Researcher: How does a small helical binder cover a patch where aromatic and aliphatic side chains lie among lysines, arginines and glutamates? That is the problem posed by this site on a DUF1643 domain-containing protein from Paenibacillus.

The target sequence is: MSRICFPKEIMSSPKRYYLRISWDKTKPILTALLLNPSKANHIKSDATSNFMVDFAKANGFGTLILVNVISFIEPKSTKLKLYNSAFDEINKKYVRRALKLGSEIIVGWGEKGEFAALQLSDLIEEFKYKMVCFRYNQNRSPTQATYMLRIMRKEKKEPQDLKVIKFEK

The starting minibinder is: GFRMSPRARAMLEREAERQSRELFGDEFDLSEFTPSEIMEILRLLLYAILRANGMNYSYEDIYSDSLDSDFVDDFLDDYFRRRR

The two are predicted to dock like this:
Amino acid sequence: MSRICFPKEIMSSPKRYYLRISWDKTKPILTALLLNPSKANHIKSDATSNFMVDFAKANGFGTLILVNVISFIEPKSTKLKLYNSAFDEINKKYVRRALKLGSEIIVGWGEKGEFAALQLSDLIEEFKYKMVCFRYNQNRSPTQATYMLRIMRKEKKEPQDLKVIKFEK
Amino acid sequence: GFRMSPRARAMLEREAERQSRELFGDEFDLSEFTPSEIMEILRLLLYAILRANGMNYSYEDIYSDSLDSDFVDDFLDDYFRRRR
């Protein structure tokens, strides 16, 4: 299993723009557009990235690309740190490339990601034809992957038991 | 503020392109970004490299006079030489 991220020095970087995890390059690519990056990188995994990899494997994919509506790895932040113009444009270019490469896109930025997702609305509309999500929150945002992982564990289900629905918001 | 030398910029540009090429292959290069976006990418990469090697700079320090360009040149020369 290969793991490649940008920047590679993610353990020391406040931002991650892109993470690619491959285990079978003969199979399709799943792109996940989530809320904000975890500490996962080219060396280390975390619970969310492992969950998304296991989900992708169970659904016949050979590569997972992780991108986010917010590039900061900030557990706590002011709105200013999560949402600056320089961050949006660089991140948007990485997101565009990831959305283009995926044969399917799973979205899951949650309620907290709605404002950041507005900056990507043109990309979301352009690639919506191949977008799915696990479920919608009450405000119609796509439920975060971390919440779905928690639900799966609580219900003692496996990644292959999870279903997706077309993203139509 | 900190002024990245042409030498440091060149080293960081090559590294940013190398990391991006691992992700995207030959289809990707930094020409997709504006000059200001490239500089922000290079500053982020410099910050991450400095921190990974035990240097205790803040993110704001890479925009300030507290970061010396000759030090950065020497540090990056050694860092990239060790990785070849």
């Amino acid at each position: 299993m290969s793991r490649i991220c940008f920047p590679k020095e993610i353990m020391s970087s406040p931002k991650r723009y892109y993470l690619r995890i491959s285990w079978d390059k003969t199979k399709p690519i799943l792109t996940a557009l989530l809320l904000n990056p975890s500490k996962a990188n080219h060396i280390k995994s975390d619970a969310t990235s492992n969950f998304m990899v296991d989900f992708a494997k169970a659904n016949g994919f050979g590569t997972l690309i992780l991108v986010n509506v917010i590039s900061f790895i900030e557990p706590k932040s002011t709105k200013l740190k999560l949402y600056n113009s320089a961050f949006d444009e660089i991140n948007k270019k990485y997101v565009r490339r990831a959305l283009k490469l995926g044969s399917e896109i799973i979205v899951g930025w949650g309620e907290k990601g709605e404002f950041a997702a507005l900056q990507l609305s043109d990309l979301i509309e352009e690639f919506k034809y191949k977008m799915v999500c696990f479920r919608y929150n009450q405000n119609r945002s796509p439920t975060q992957a971390t919440y779905m992982l928690r639900i799966m564990r609580k219900e003692k289900k496996e990644p292959q038991d999870l279903k997706v629905i077309k993203f139509e918001k | 503020g900190f002024r990245m030398s042409p030498r440091a910029r060149a080293m960081l540009e090559r590294e940013a392109e190398r990391q991006s090429r691992e992700l995207f292959g030959d289809e990707f290069d930094l020409s997709e970004f504006t000059p200001s976006e490239i500089m922000e990418i290079l500053r982020l990469l410099l910050y991450a490299i400095l921190r990974a090697n035990g240097m205790n700079y803040s993110y704001e320090d890479i925009y300030s006079d507290s970061l010396d360009s000759d030090f950065v040149d020497d540090f990056l020369d050694d860092y990239f030489r060790r990785r070849r």

Modeller: It has to bury nonpolar surface while leaving the charges partnered or in water. The starting design approaches mainly with helix 1, helix 2 and the loop between them. All structures and binding outcomes here are computational estimates, and none has been measured.

Researcher: What do the binder swaps Q19E and E37D do in the first round?

Modeller: The pair ranks far worse. In helix 1, Q19 originally lies against target F6 and K8, hydrogen bonding to the K8 backbone and E9. In helix 2, E37 touches target I90 and pairs with K93. The variant has no reliable modelled pose, so repulsion from target E9 and aspartate's shorter reach are only possible explanations.

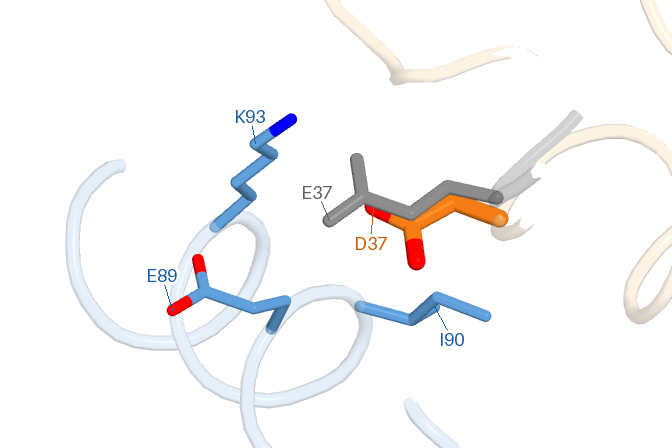
E37D beside target E89, I90 and K93, with the old side chain gray, the new one orange and target residues blue. Only one of the repeated predictions is pictured each time, with dashes for its possible hydrogen bonds; the text counts only contacts that most of the models share.

Researcher: What about E22D with L23K?

Modeller: Predicted affinity is about unchanged. Binder position 22 moves its salt bridge from target K8 to R20. L23 rested on target I4, C5, F6 and Y18, whereas lysine only grazes I4, and binder F24 leaves target Y18, Y94 and R97. The contacts don't explain why this costs so little.

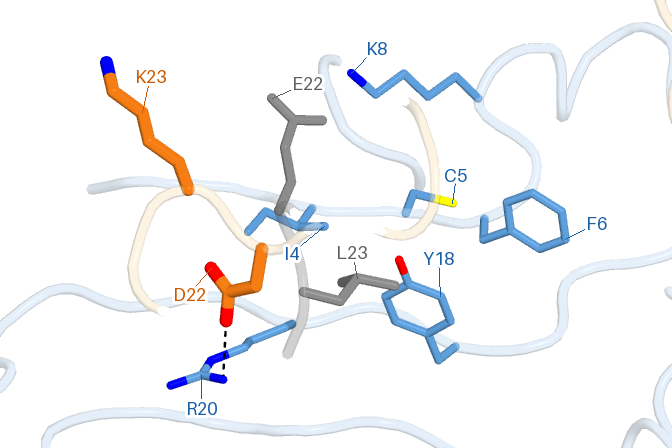
E22D and L23K with target I4, F6, K8, Y18 and R20.

Researcher: And R51K with R83K?

Modeller: They rank about the same, so the start remains the working design. Both preserve charge: K51 still meets target S12, and K83 loses only a marginal contact with target E9.

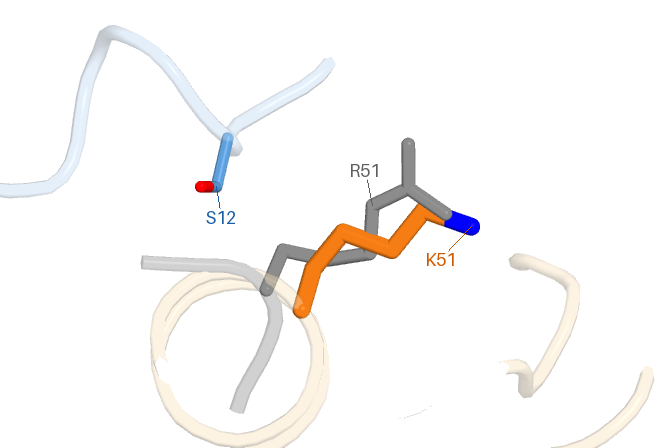
R51K beside target S12.

Researcher: How do E37K and L44I fare?

Modeller: That design is predicted to bind far more weakly, and its placement is uncertain. Lysine replaces the acidic partner of target K93 with a like charge, while isoleucine reshapes a side chain that fitted against target P7, P14, K15 and Y17. Either could be responsible.

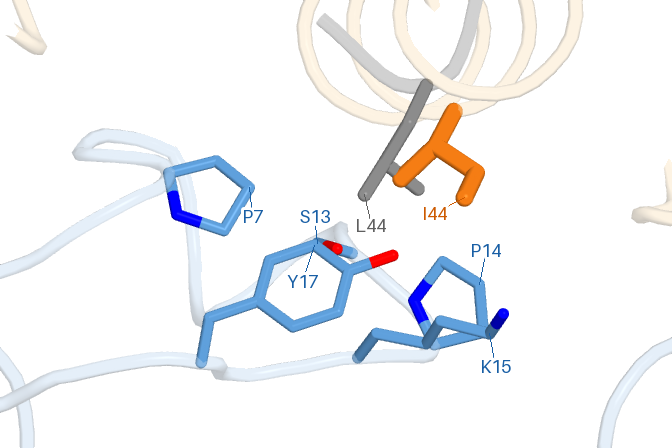
L44I among target P7, P14, K15 and Y17.

Researcher: What happens with S20H and E60S?

Modeller: Predicted affinity is far higher, and this becomes the working design. In helix 1, serine scarcely reached target F6 and Y94; histidine sits against both rings and hydrogen bonds to Y94. Binder position 60, in helix 3, has no lasting target contact either way. Histidine filling a gap is the likelier cause, though the swaps aren't separated.

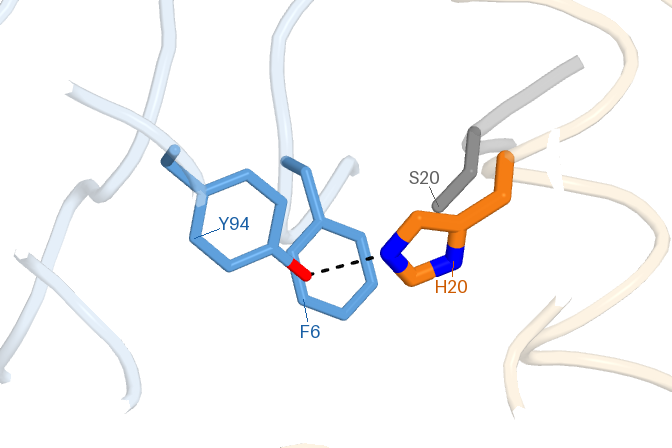
S20H with target F6 and Y94.

Researcher: From there, what do F24E and Y63V give?

Modeller: A design that ranks worse. F24, in helix 1, lay against target Y18, Y94 and R97. Glutamate instead touches target I4 and forms salt bridges with R20 and K25, which apparently don't replace the aromatic packing. Binder position 63 stays off the interface.

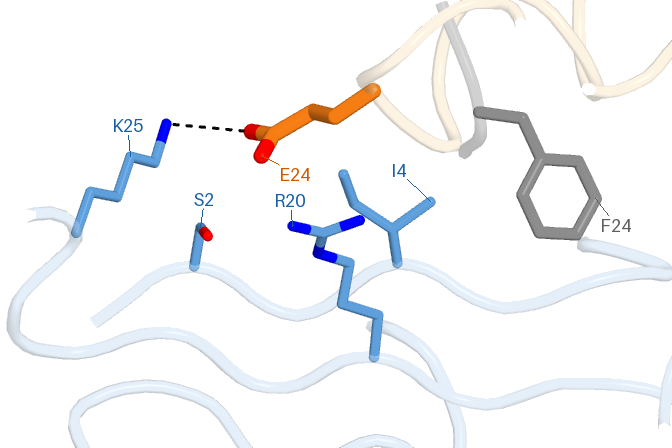
F24E near target I4, R20 and K25, with the old binder laid onto the new pose.

Researcher: And Q19N with Y63M?

Modeller: Predicted affinity is far lower. Asparagine still touches target F6 and K8 but loses the hydrogen bonds to the K8 backbone and E9, plausibly because it is one carbon shorter. M63 makes no persistent contact.

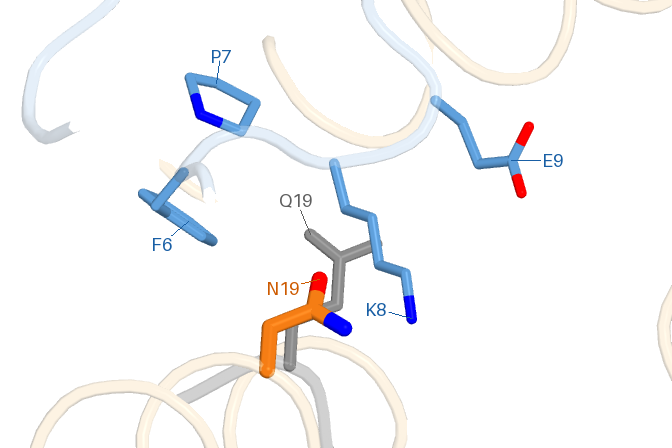
Q19N beside target F6, P7, K8 and E9.

Researcher: What about F24M and Y47W?

Modeller: Together they rank far worse. Methionine keeps phenylalanine's neighbours, and in helix 2 tryptophan extends tyrosine's contact with target P14 to S12 and S13. However, binder L23, E32 and L44 lose their contacts with target R20, R97 and P14, respectively. The new shapes may disturb the surrounding fit.

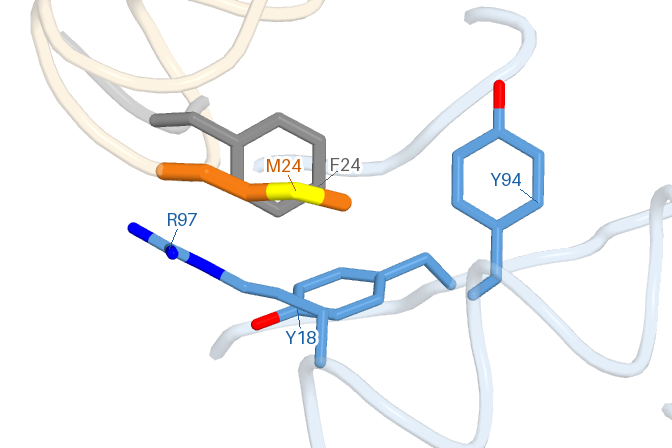
F24M with target Y18, Y94 and R97.

Researcher: How do E32M and L45K compare?

Modeller: They rank roughly level and aren't kept. Loop position 32 loses its salt bridge to target R97, but binder E27 gains one there. K45 pairs with target E9, which leucine only brushed. These changes may offset each other.

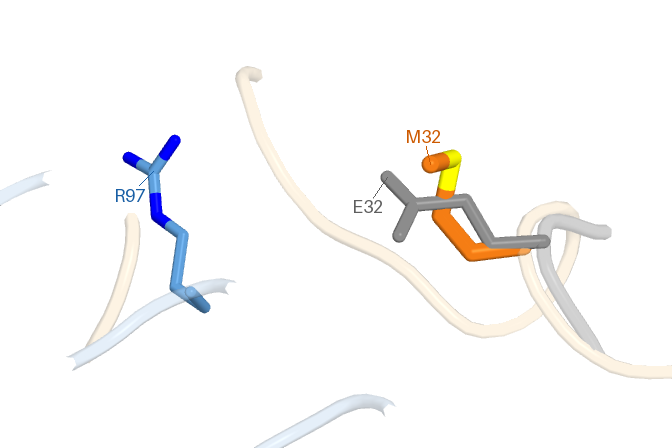
E32M near target R97.

Researcher: And L23Y with F24A?

Modeller: The variant is predicted to bind more weakly. Tyrosine keeps leucine's contacts with target Y18 and R20 and trades I4 for I65 and R97. Alanine gives up phenylalanine's packing against target Y18 and Y94, a loss the larger neighbour seemingly cannot cover.

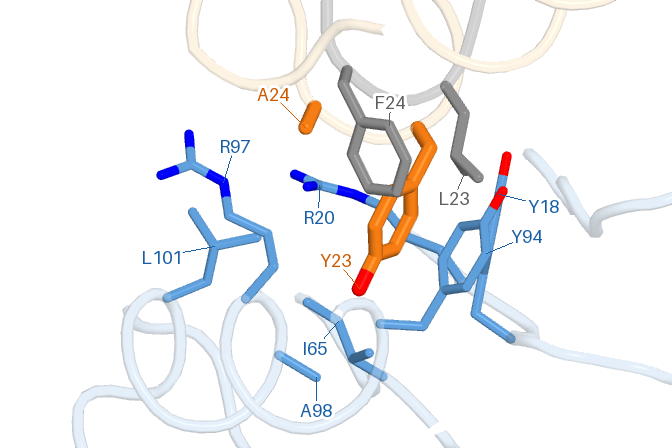
L23Y and F24A among target Y18, R20, I65, Y94 and R97.

Researcher: What comes of Q19K and F28W?

Modeller: Much lower predicted affinity. Lysine loses glutamine's hydrogen bonds and merely skims target I4, and binder E22 loses its salt bridge to target K8. In the loop, tryptophan hardly reaches target R97, where phenylalanine rested, so extra bulk brings no extra packing here.

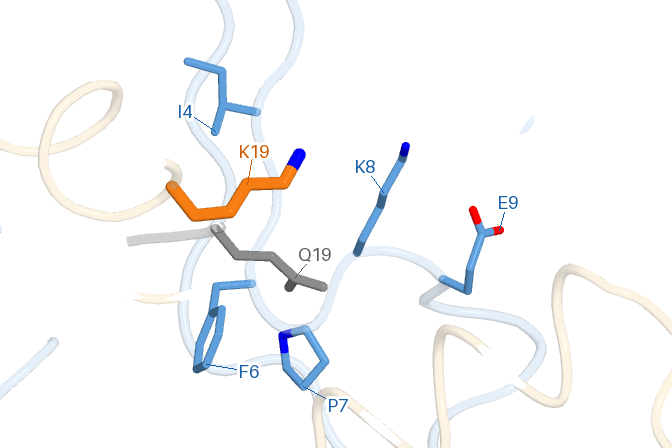
Q19K near target I4, F6, K8 and E9.

Researcher: What about I41T with L44I, both in helix 2?

Modeller: They rank far worse. I41 spanned target F6 and I90, but the smaller, polar threonine holds only F6. I44 keeps target K15 and Y17 and adds F87, yet loses P7 and P14. Binder F33 also leaves target I90. This face probably depends on closely matched nonpolar shapes.

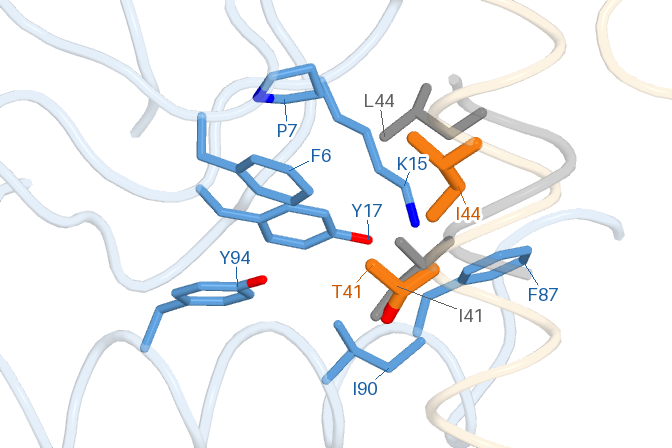
I41T and L44I with target F6, P7, K15, Y17, F87 and I90.

Researcher: And E22R with Y47Q?

Modeller: Predicted affinity is lower. Arginine still touches target I4 but turns the salt bridge with K8 into a likely repulsion. Glutamine keeps the contact with target P14, although it has no ring to lay against the proline.

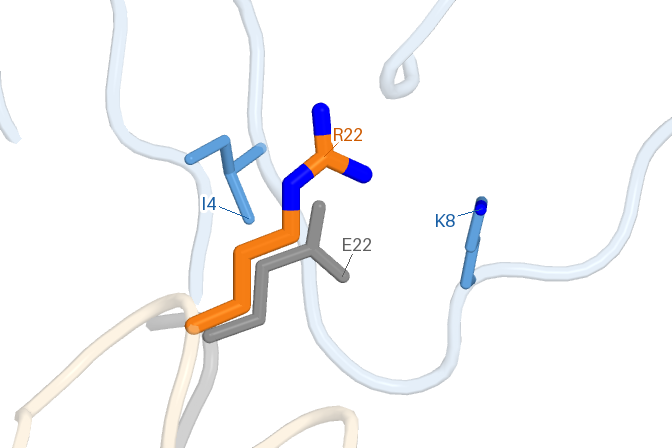
E22R beside target I4 and K8.

Researcher: What do E13Q and A52E do?

Modeller: This pair is predicted to bind more tightly, and both join the working design. Binder position 13 has no stable contact before or after. In helix 2, A52 made a backbone hydrogen bond to target S12, while glutamate only grazes E9 and S12. Elsewhere, binder F28 gains target K93 and Y94, binder L45 gains target P7, and binder E32 loses its bridge to target R97. The added packing may help, but the swapped residues' own contacts don't explain the gain.

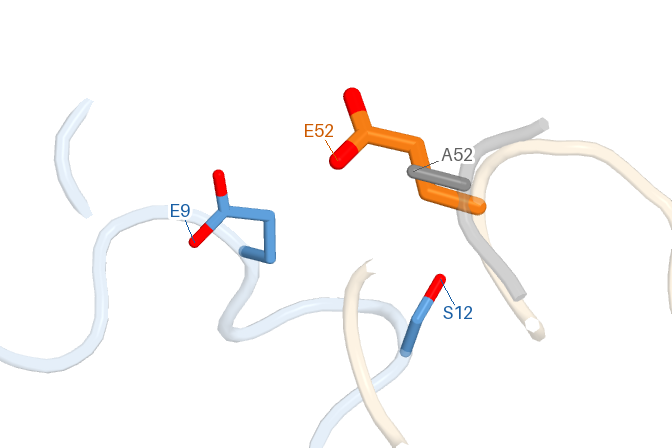
A52E near target E9 and S12.

Researcher: How about F24A with E27D?

Modeller: That ranks far worse. Alanine loses the ring's contacts with target Y18, Y94 and R97, and the shorter aspartate in the loop loses the salt bridge to R97. Binder L23 also lets go of target R20. Both swaps plausibly contribute.

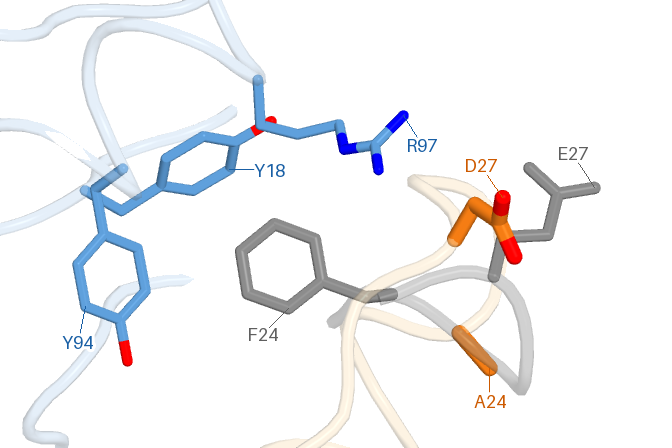
F24A and E27D with target Y18, Y94 and R97.

Researcher: Which design is best overall?

Modeller: The one carrying E13Q, S20H, A52E and E60S. It ranks far better than the start, and its interface is predicted with confidence.

Its sequence is: GFRMSPRARAMLQREAERQHRELFGDEFDLSEFTPSEIMEILRLLLYAILRENGMNYSYSDIYSDSLDSDFVDDFLDDYFRRRR

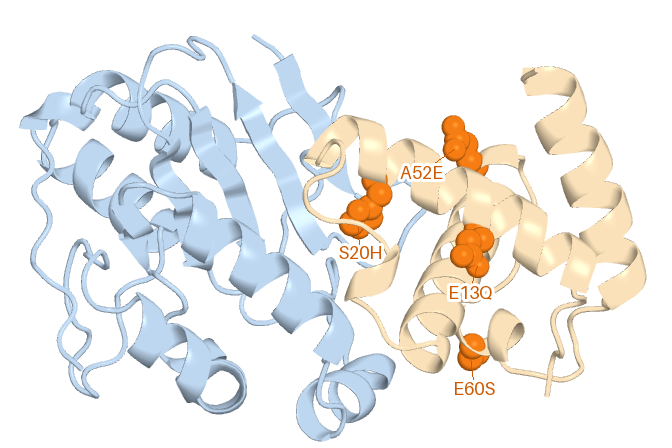
The whole final complex, with the target pale blue, the binder pale orange and side chains that differ from the start as orange spheres.

Researcher: So what does this target want from a binder?

Modeller: In helix 1, the predictions favor glutamine at 19 to reach the target K8 backbone, histidine at 20 against target F6 and Y94, and phenylalanine at 24 against target Y18, Y94 and R97. In the loop, they favor F28 and F33 over target K93 and Y94; in helix 2, I41 across target F6 and I90, and L44 beside target P7 and P14. Around that core, binder E22, E27 and E37 pair with target K8, R97 and K93, respectively.

Because the swaps come in pairs, single-position preferences are inferences. Binder positions 32, 45, 51 and 83 appear tolerant of the changes tried. The predictions disfavor replacing binder Q19 or F24, putting threonine at 41 or isoleucine at 44, and placing positive charge opposite the target's lysines. Even swaps that look conservative can lose the reach or shape this site seems to need.